Side-chain edits in a minibinder for a GCN5-like N-acetyltransferase

The target, a GCN5-like N-acetyltransferase sequence from Gallaecimonas: MIRSIDTPQDIEAVLALWQQAGLALTPGQDWDQEIQWVAQQLLPQSQTWLYEQEGIQGFITTEQRQVKALCVSNTARGKGIGKALLAYAQSRCPQLEVQLMTSAQDGHSYFKQQGFHPVRELLDSRTGQFLLHMAPRKAGSYFSY

The starting minibinder, 87 residues long: SDEAIANGLLPLVRKLVREAKKQPKKAYLKFLEEFKAFFEELVKDPGLSSIIRRVIEVIIEFLQEMIEEAETGIPTEQSNSGPVRFN

Predicted complex (target, then binder):
Amino acid sequence: MIRSIDTPQDIEAVLALWQQAGLALTPGQDWDQEIQWVAQQLLPQSQTWLYEQEGIQGFITTEQRQVKALCVSNTARGKGIGKALLAYAQSRCPQLEVQLMTSAQDGHSYFKQQGFHPVRELLDSRTGQFLLHMAPRKAGSYFSY
Amino acid sequence: SDEAIANGLLPLVRKLVREAKKQPKKAYLKFLEEFKAFFEELVKDPGLSSIIRRVIEVIIEFLQEMIEEAETGIPTEQSNSGPVRFN
């Protein structure tokens, strides 16, 4: 079941899933700094939906046509939860895009399987990393014929 | 429990700020400043658990950013925001 983030329990679950997803996005930062940024900058300015089935098993966060987070509990992966969350967010904004580190090959493969394709590379001023900008094939797809 | 309290604070603060933002700018700023001052006093309690103290510190910074946004008319800067968090 997919629902909007609402309660403090939801926030704690999102932060836990964020940490579980891997290393901090900015090398050298401690988790307190990253969690502060998520709680203070990202979540207040964005839309977050939760996949809940006997607890919160994943979430997606979007802001201004960007997927900012798509995290699934390690114990719940392989059950299509990420696909369901992404499809739900895409139903609300078909033009959703994503930016990934150019080195993140698993993410590249995942989003290609979801219908995204590379558009360009850019330098991210916050992290100093090159990112691959991916978008849905022909956002707002149409057949002219 | 302390975990339950910490889990409740940020979403509640976000909701109250959203509702207060519907008020005229002067009333909104007064609300933000008073709300921030409340948490600034609360965070001084040496009896706070580390999880509650951390959430309150985050709330203080969030309210300061909302005050700055309201005073300047410039939206809180969306950093070019780094890569997606994905697993």

Every structure and every effect on binding described here comes from computation, not from experiment.

The site spans target helices bearing Trp18 and Tyr110, strands around Lys68 and Leu100, and a strand-loop-strand stretch from Arg120 to His133. The binder's tail, Ser81 to Asn87, lies across it, pairing with the backbone of target Lys68, Leu70 and Gln99. Each variant is made from, and compared with, the parent, meaning the best design so far.

1. What follows from R14A and V55A, in binder helices 1 and 3? Prediction: a gain in affinity, so this becomes the parent. Neither old side chain holds a steady contact; now Ala14 grazes target Ser125 and Gly128, while Ala55 has no lasting partner. The binder shifts, its Arg54 forming a salt bridge with target Glu121 and its Val58 meeting Glu121 and Leu122. That repositioning may explain the gain, though neither edit can be credited alone.

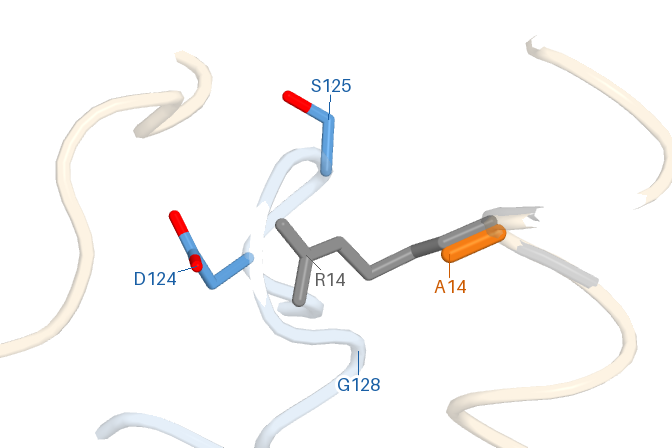
R14A with the old binder laid onto the new pose, showing the old side chain in gray, the new in orange, and target Asp124, Ser125 and Gly128 in blue. In every panel, a dashed line is a polar contact in that particular model; the discussion ignores those that don't recur across predictions.

2. How do F62L in helix 3 and R85V in the tail fare? Prediction: a large loss of affinity. In the parent, Phe62 rests on target Leu123 and Ser125, and Arg85 hydrogen-bonds to the backbone of target Trp18, Gly22 and Leu23. Valine's side chain cannot make those bonds, a plausible cost, but the variant has no reliable pose to inspect.

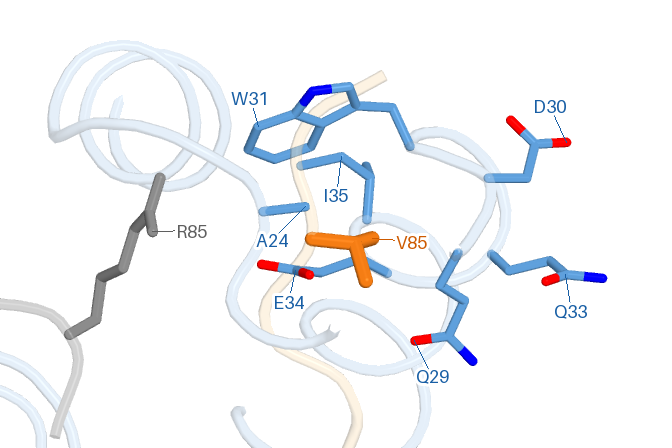
R85V laid onto the parent's pose, with target Ala24, Trp31 and Glu34.

3. What about F62I with F86Y? Prediction: affinity falls. The parent's Phe86 sits among target Leu70, Gly107, Tyr110 and Phe111, a largely nonpolar pocket that may not suit an added hydroxyl. Losing the binder's Phe62 ring could also matter, and the variant's placement is uncertain.

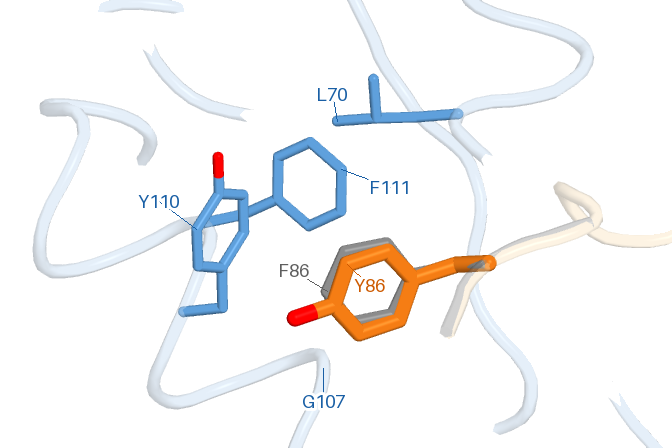
F86Y with target Leu70, Gly107, Tyr110 and Phe111.

4. What does R85F do on its own? Prediction: a weaker binder. Besides hydrogen bonding, the parent's Arg85 lies against target Trp18, Ala21 and Leu25. Phenylalanine offers bulk without a polar tip, which suggests that bulk alone is insufficient here, although no dependable pose emerges.

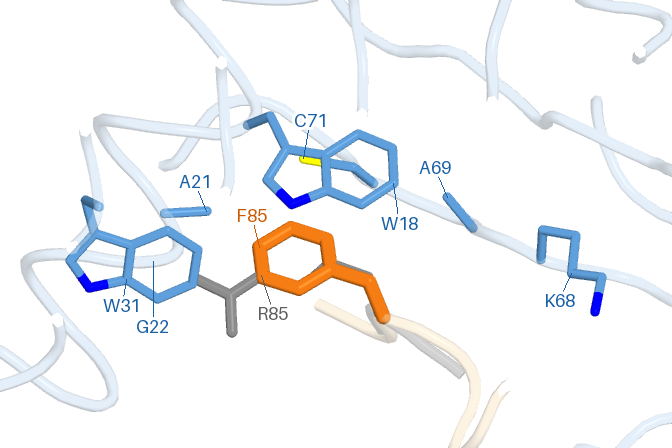
R85F with target Trp18, Ala21, Gly22 and Trp31.

5. And N87F, at the tip of the tail? Prediction: essentially unchanged affinity, so the parent stays. Asn87 touches target Ala21 and hydrogen-bonds to Val72 and Arg77; the new ring also reaches target Trp18, Gly22, Leu25 and Cys71. Meanwhile binder Arg85 trades its bonds to target Trp18, Gly22 and Leu23 for a salt bridge with Glu34, close to the like-charged Arg126. These effects may cancel.

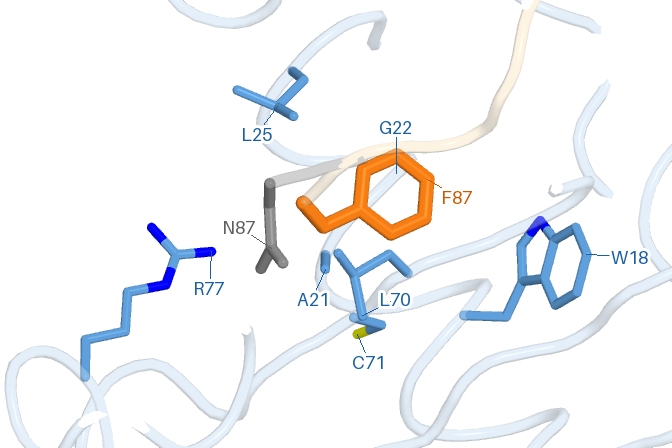
N87F with target Trp18, Ala21, Leu25 and Cys71.

6. What happens with S79L and N80Y, earlier in the tail? Prediction: a loss of affinity. The parent's Ser79 and Asn80 use their backbones to hydrogen-bond to target Ser125 and Arg126. Larger side chains might disturb this loop's path, but the variant cannot be placed with confidence.

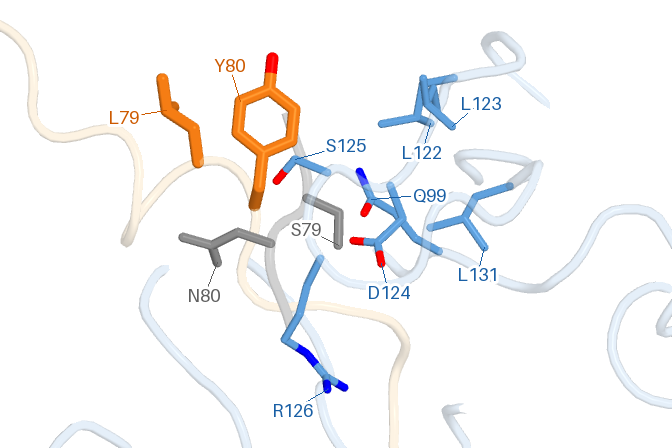
S79L and N80Y laid onto the parent's pose, with target Asp124, Ser125 and Arg126.

7. Where does pairing E65D in helix 3 with R85F lead? Prediction: weaker binding. The parent's Glu65 forms a salt bridge with target Arg120, and aspartate keeps the charge on a shorter arm. The pose is unresolved, and R85F alone already gives a predicted loss, so this says little about Asp65.

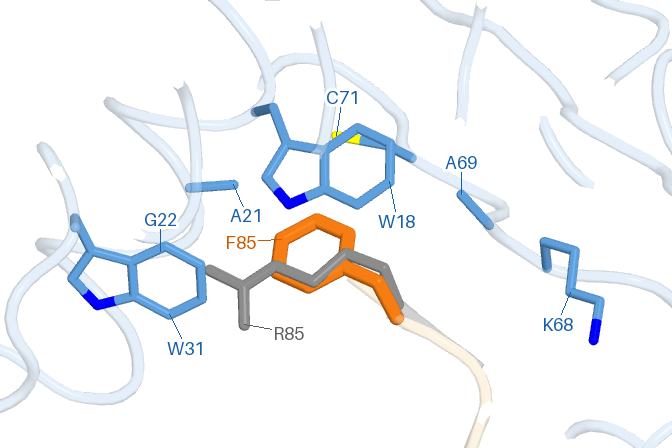
R85F with target Trp18, Lys68, Ala69 and Cys71.

8. How does the tail respond to Q78S and P83R? Prediction: about the same affinity, and neither edit is kept. Gln78's contact with target Leu122 gives way to Ser78 hydrogen bonds with Leu123 and Ser125. Pro83's nonpolar seat on target Leu25, Leu100, Met101 and Leu131 is exchanged for Arg83 salt bridges to Glu34 and Asp124, near the positive Arg126. New polar bonds may roughly repay the lost packing.

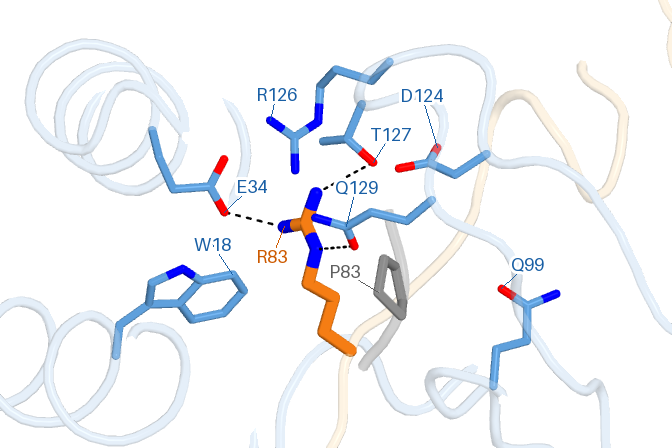
P83R with target Glu34, Asp124, Arg126 and Gln129.

9. What comes of L10M in helix 1? Prediction: affinity rises, making this the new parent. Methionine lies against target Leu123 and Phe130 just as leucine does, while binder Gln78 loses touch with target Leu122. An unbranched chain may fit more easily, but the contacts do not explain the gain.

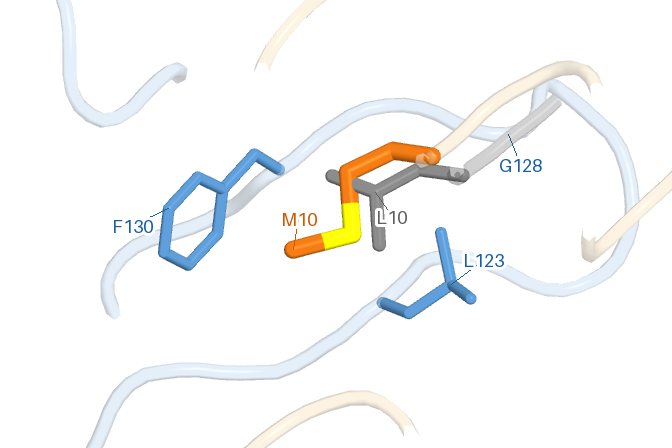
L10M with target Leu123, Gly128 and Phe130.

10. What if G82D adds a charge to the tail? Prediction: affinity falls. Gly82's backbone bond to target Asp124 is replaced by Asp82 bonds to Gln66 and Gln99 and salt bridges to Lys68 and Arg126. However, binder Ser81 lets go of target Trp37 and Lys68, and binder Pro83 leaves Leu100. The rearrangement may cost more than the charge pairs return.

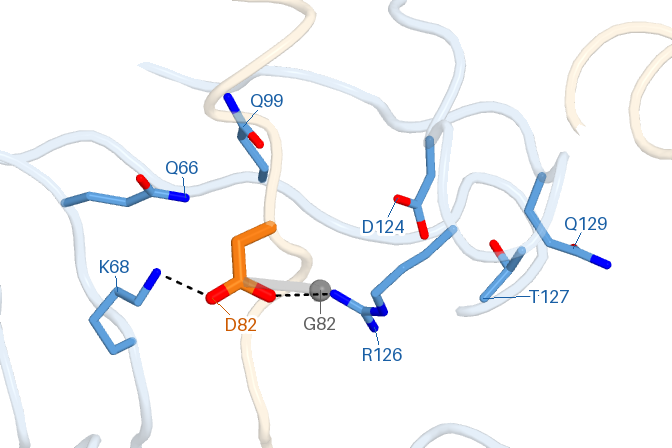
G82D with target Gln66, Lys68, Gln99 and Arg126.

11. How does N87D, an amide turned into an acid, compare? Prediction: a much weaker binder. The parent's Asn87 hydrogen-bonds to the backbone of target Val72. With no trustworthy pose the cause is an inference, but since phenylalanine is tolerated here, the added negative charge is a likelier culprit than the missing amide.

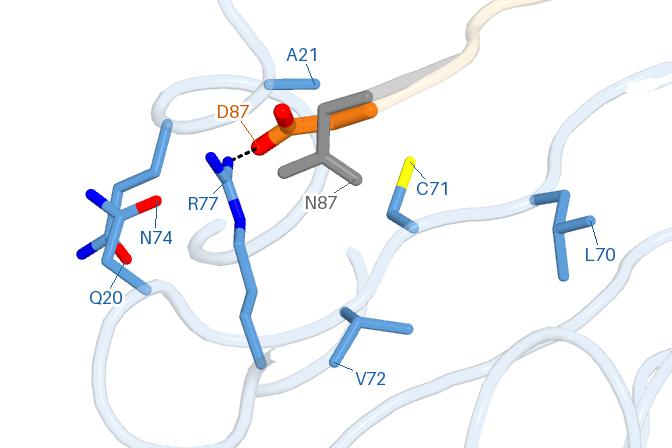
N87D with target Ala21, Val72 and Arg77.

12. What do P11K in helix 1 and R85Y do together? Prediction: little change in affinity, and the parent stands. Lys11 settles against target Gly128, which Pro11 only brushes. Tyr85 keeps the backbone pairing with target Lys68 and Leu70, lies against Trp18 and Trp31, and hydrogen-bonds to Glu34. Its hydroxyl may stand in for arginine's polar tip, though Lys11 could also compensate.

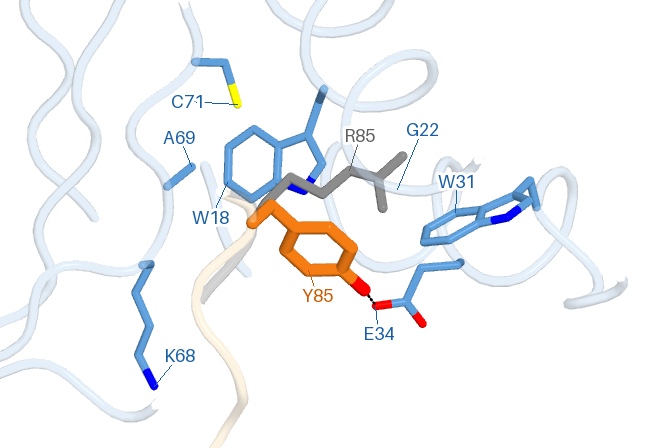
R85Y with target Trp18, Trp31 and Glu34.

13. What results from combining F62I and N80Y? Prediction: affinity falls sharply. The parent's Phe62 covers target Leu123 and Ser125, and its Asn80 backbone bonds to Asp124 and Arg126. Both edits may unsettle the grip on the same target stretch, but no clear pose emerges and their shares cannot be separated.

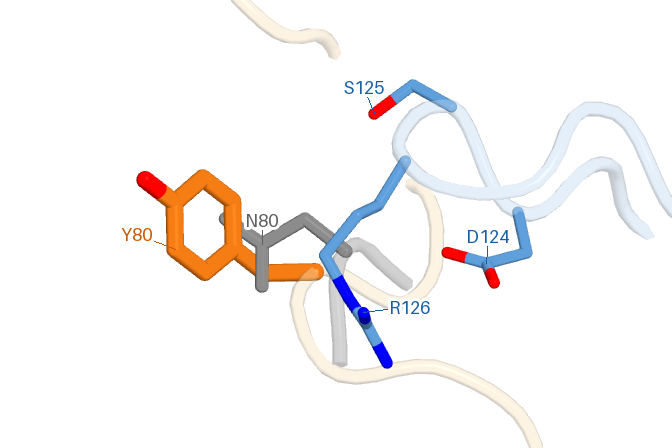
N80Y with target Asp124, Ser125 and Arg126.

14. What about two branched side chains, G82T and R85V? Prediction: a loss of affinity. The backbone at binder position 82 switches from target Asp124 to Gln99. Val85 still pairs with target Lys68 and Leu70 and touches Trp18 and Ala21, but lacks arginine's reach and side-chain hydrogen bonds, which probably contributes.

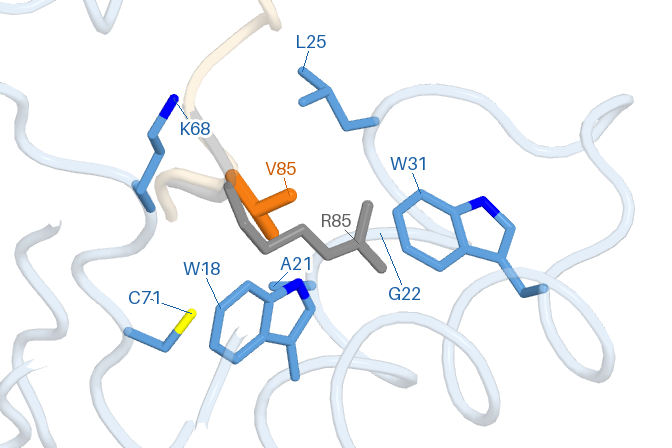
R85V with target Trp18, Ala21 and Lys68.

15. How do N80R and P83S play out? Prediction: a weaker binder. The backbone at binder position 80 leaves target Asp124 and Arg126 for Lys68. Ser83 only skims target Leu100, Met101 and Leu131, where proline nestles, so a small polar group may serve this nonpolar patch poorly. Either edit could be responsible.

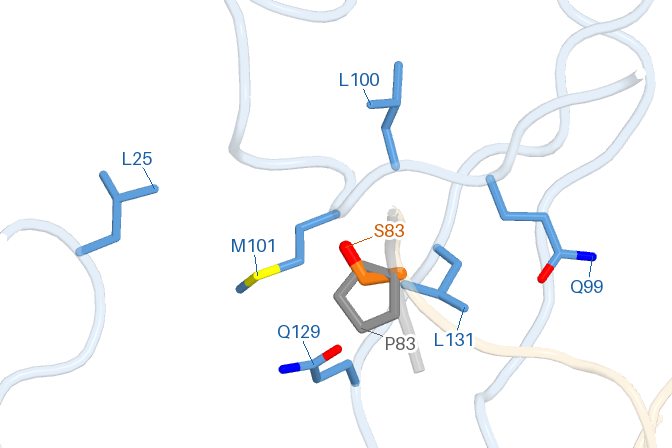
P83S with target Leu100, Met101 and Leu131.

16. What follows from M10G and E65D, in helices 1 and 3? Prediction: a large gain in affinity, and both edits are kept. Gly10 only grazes target Leu123 and Phe130, where methionine packs, but binder Ala55 and Ile59 now meet Phe130. Asp65 preserves the salt bridge to target Arg120, while binder Ser81 and Gly82 lose some contacts. Removing bulk may let helix 3 close in, although neither edit is tested alone.

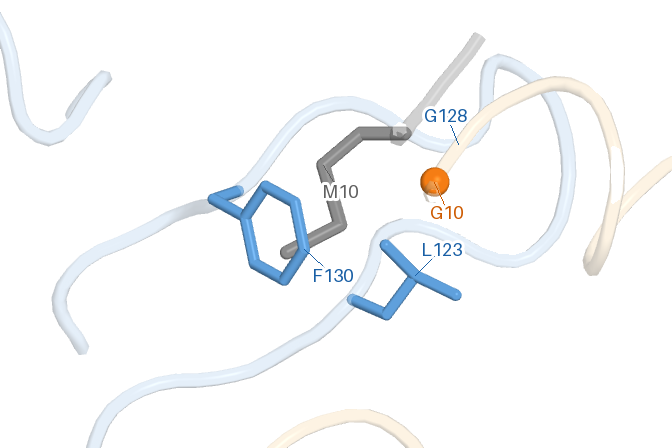
M10G with target Leu123, Gly128 and Phe130.

Variant 16 is the best overall and is expected to be a much stronger binder than the start. It carries R14A, V55A, E65D and, by way of methionine, L10G.

Its sequence: SDEAIANGLGPLVAKLVREAKKQPKKAYLKFLEEFKAFFEELVKDPGLSSIIRRAIEVIIEFLQDMIEEAETGIPTEQSNSGPVRFN

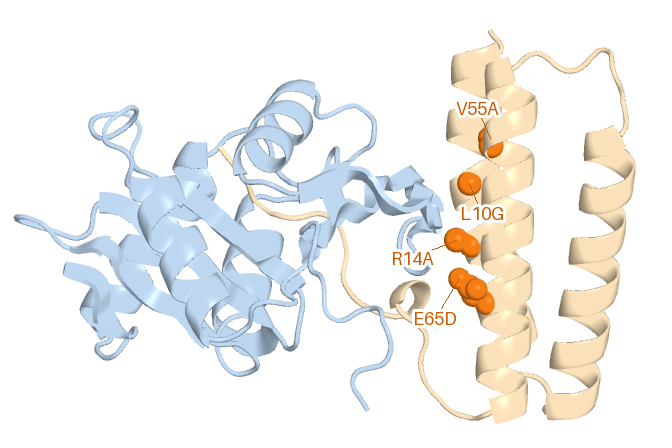
The whole final complex, with the target pale blue, the binder pale orange and side chains that differ from the start as orange spheres.

What, then, does this target want? The predictions favor a tail that pairs with its strands, with binder Pro83, Val84 and Phe86 on largely nonpolar patches. Position 85 appears to need a long side chain with a hydrogen-bonding tip, arginine or perhaps tyrosine, and position 87 an uncharged one. Arginine at 83 is tolerated alongside Ser78.

On the binder's helices, they favor small residues at 10, 14 and 55, as tested in pairs of edits. Nonpolar Val58, Ile59 and Phe62 cover the area around target Leu122, Leu123 and Phe130, while binder Arg54 meets target Glu121 and binder Glu61 and Asp65 meet target Arg120. They disfavor aspartate at binder position 82 or 87 and phenylalanine at 85. From combined edits only, they also argue against valine at 85, serine at 83, tyrosine at 86, and replacing Phe62 or Asn80.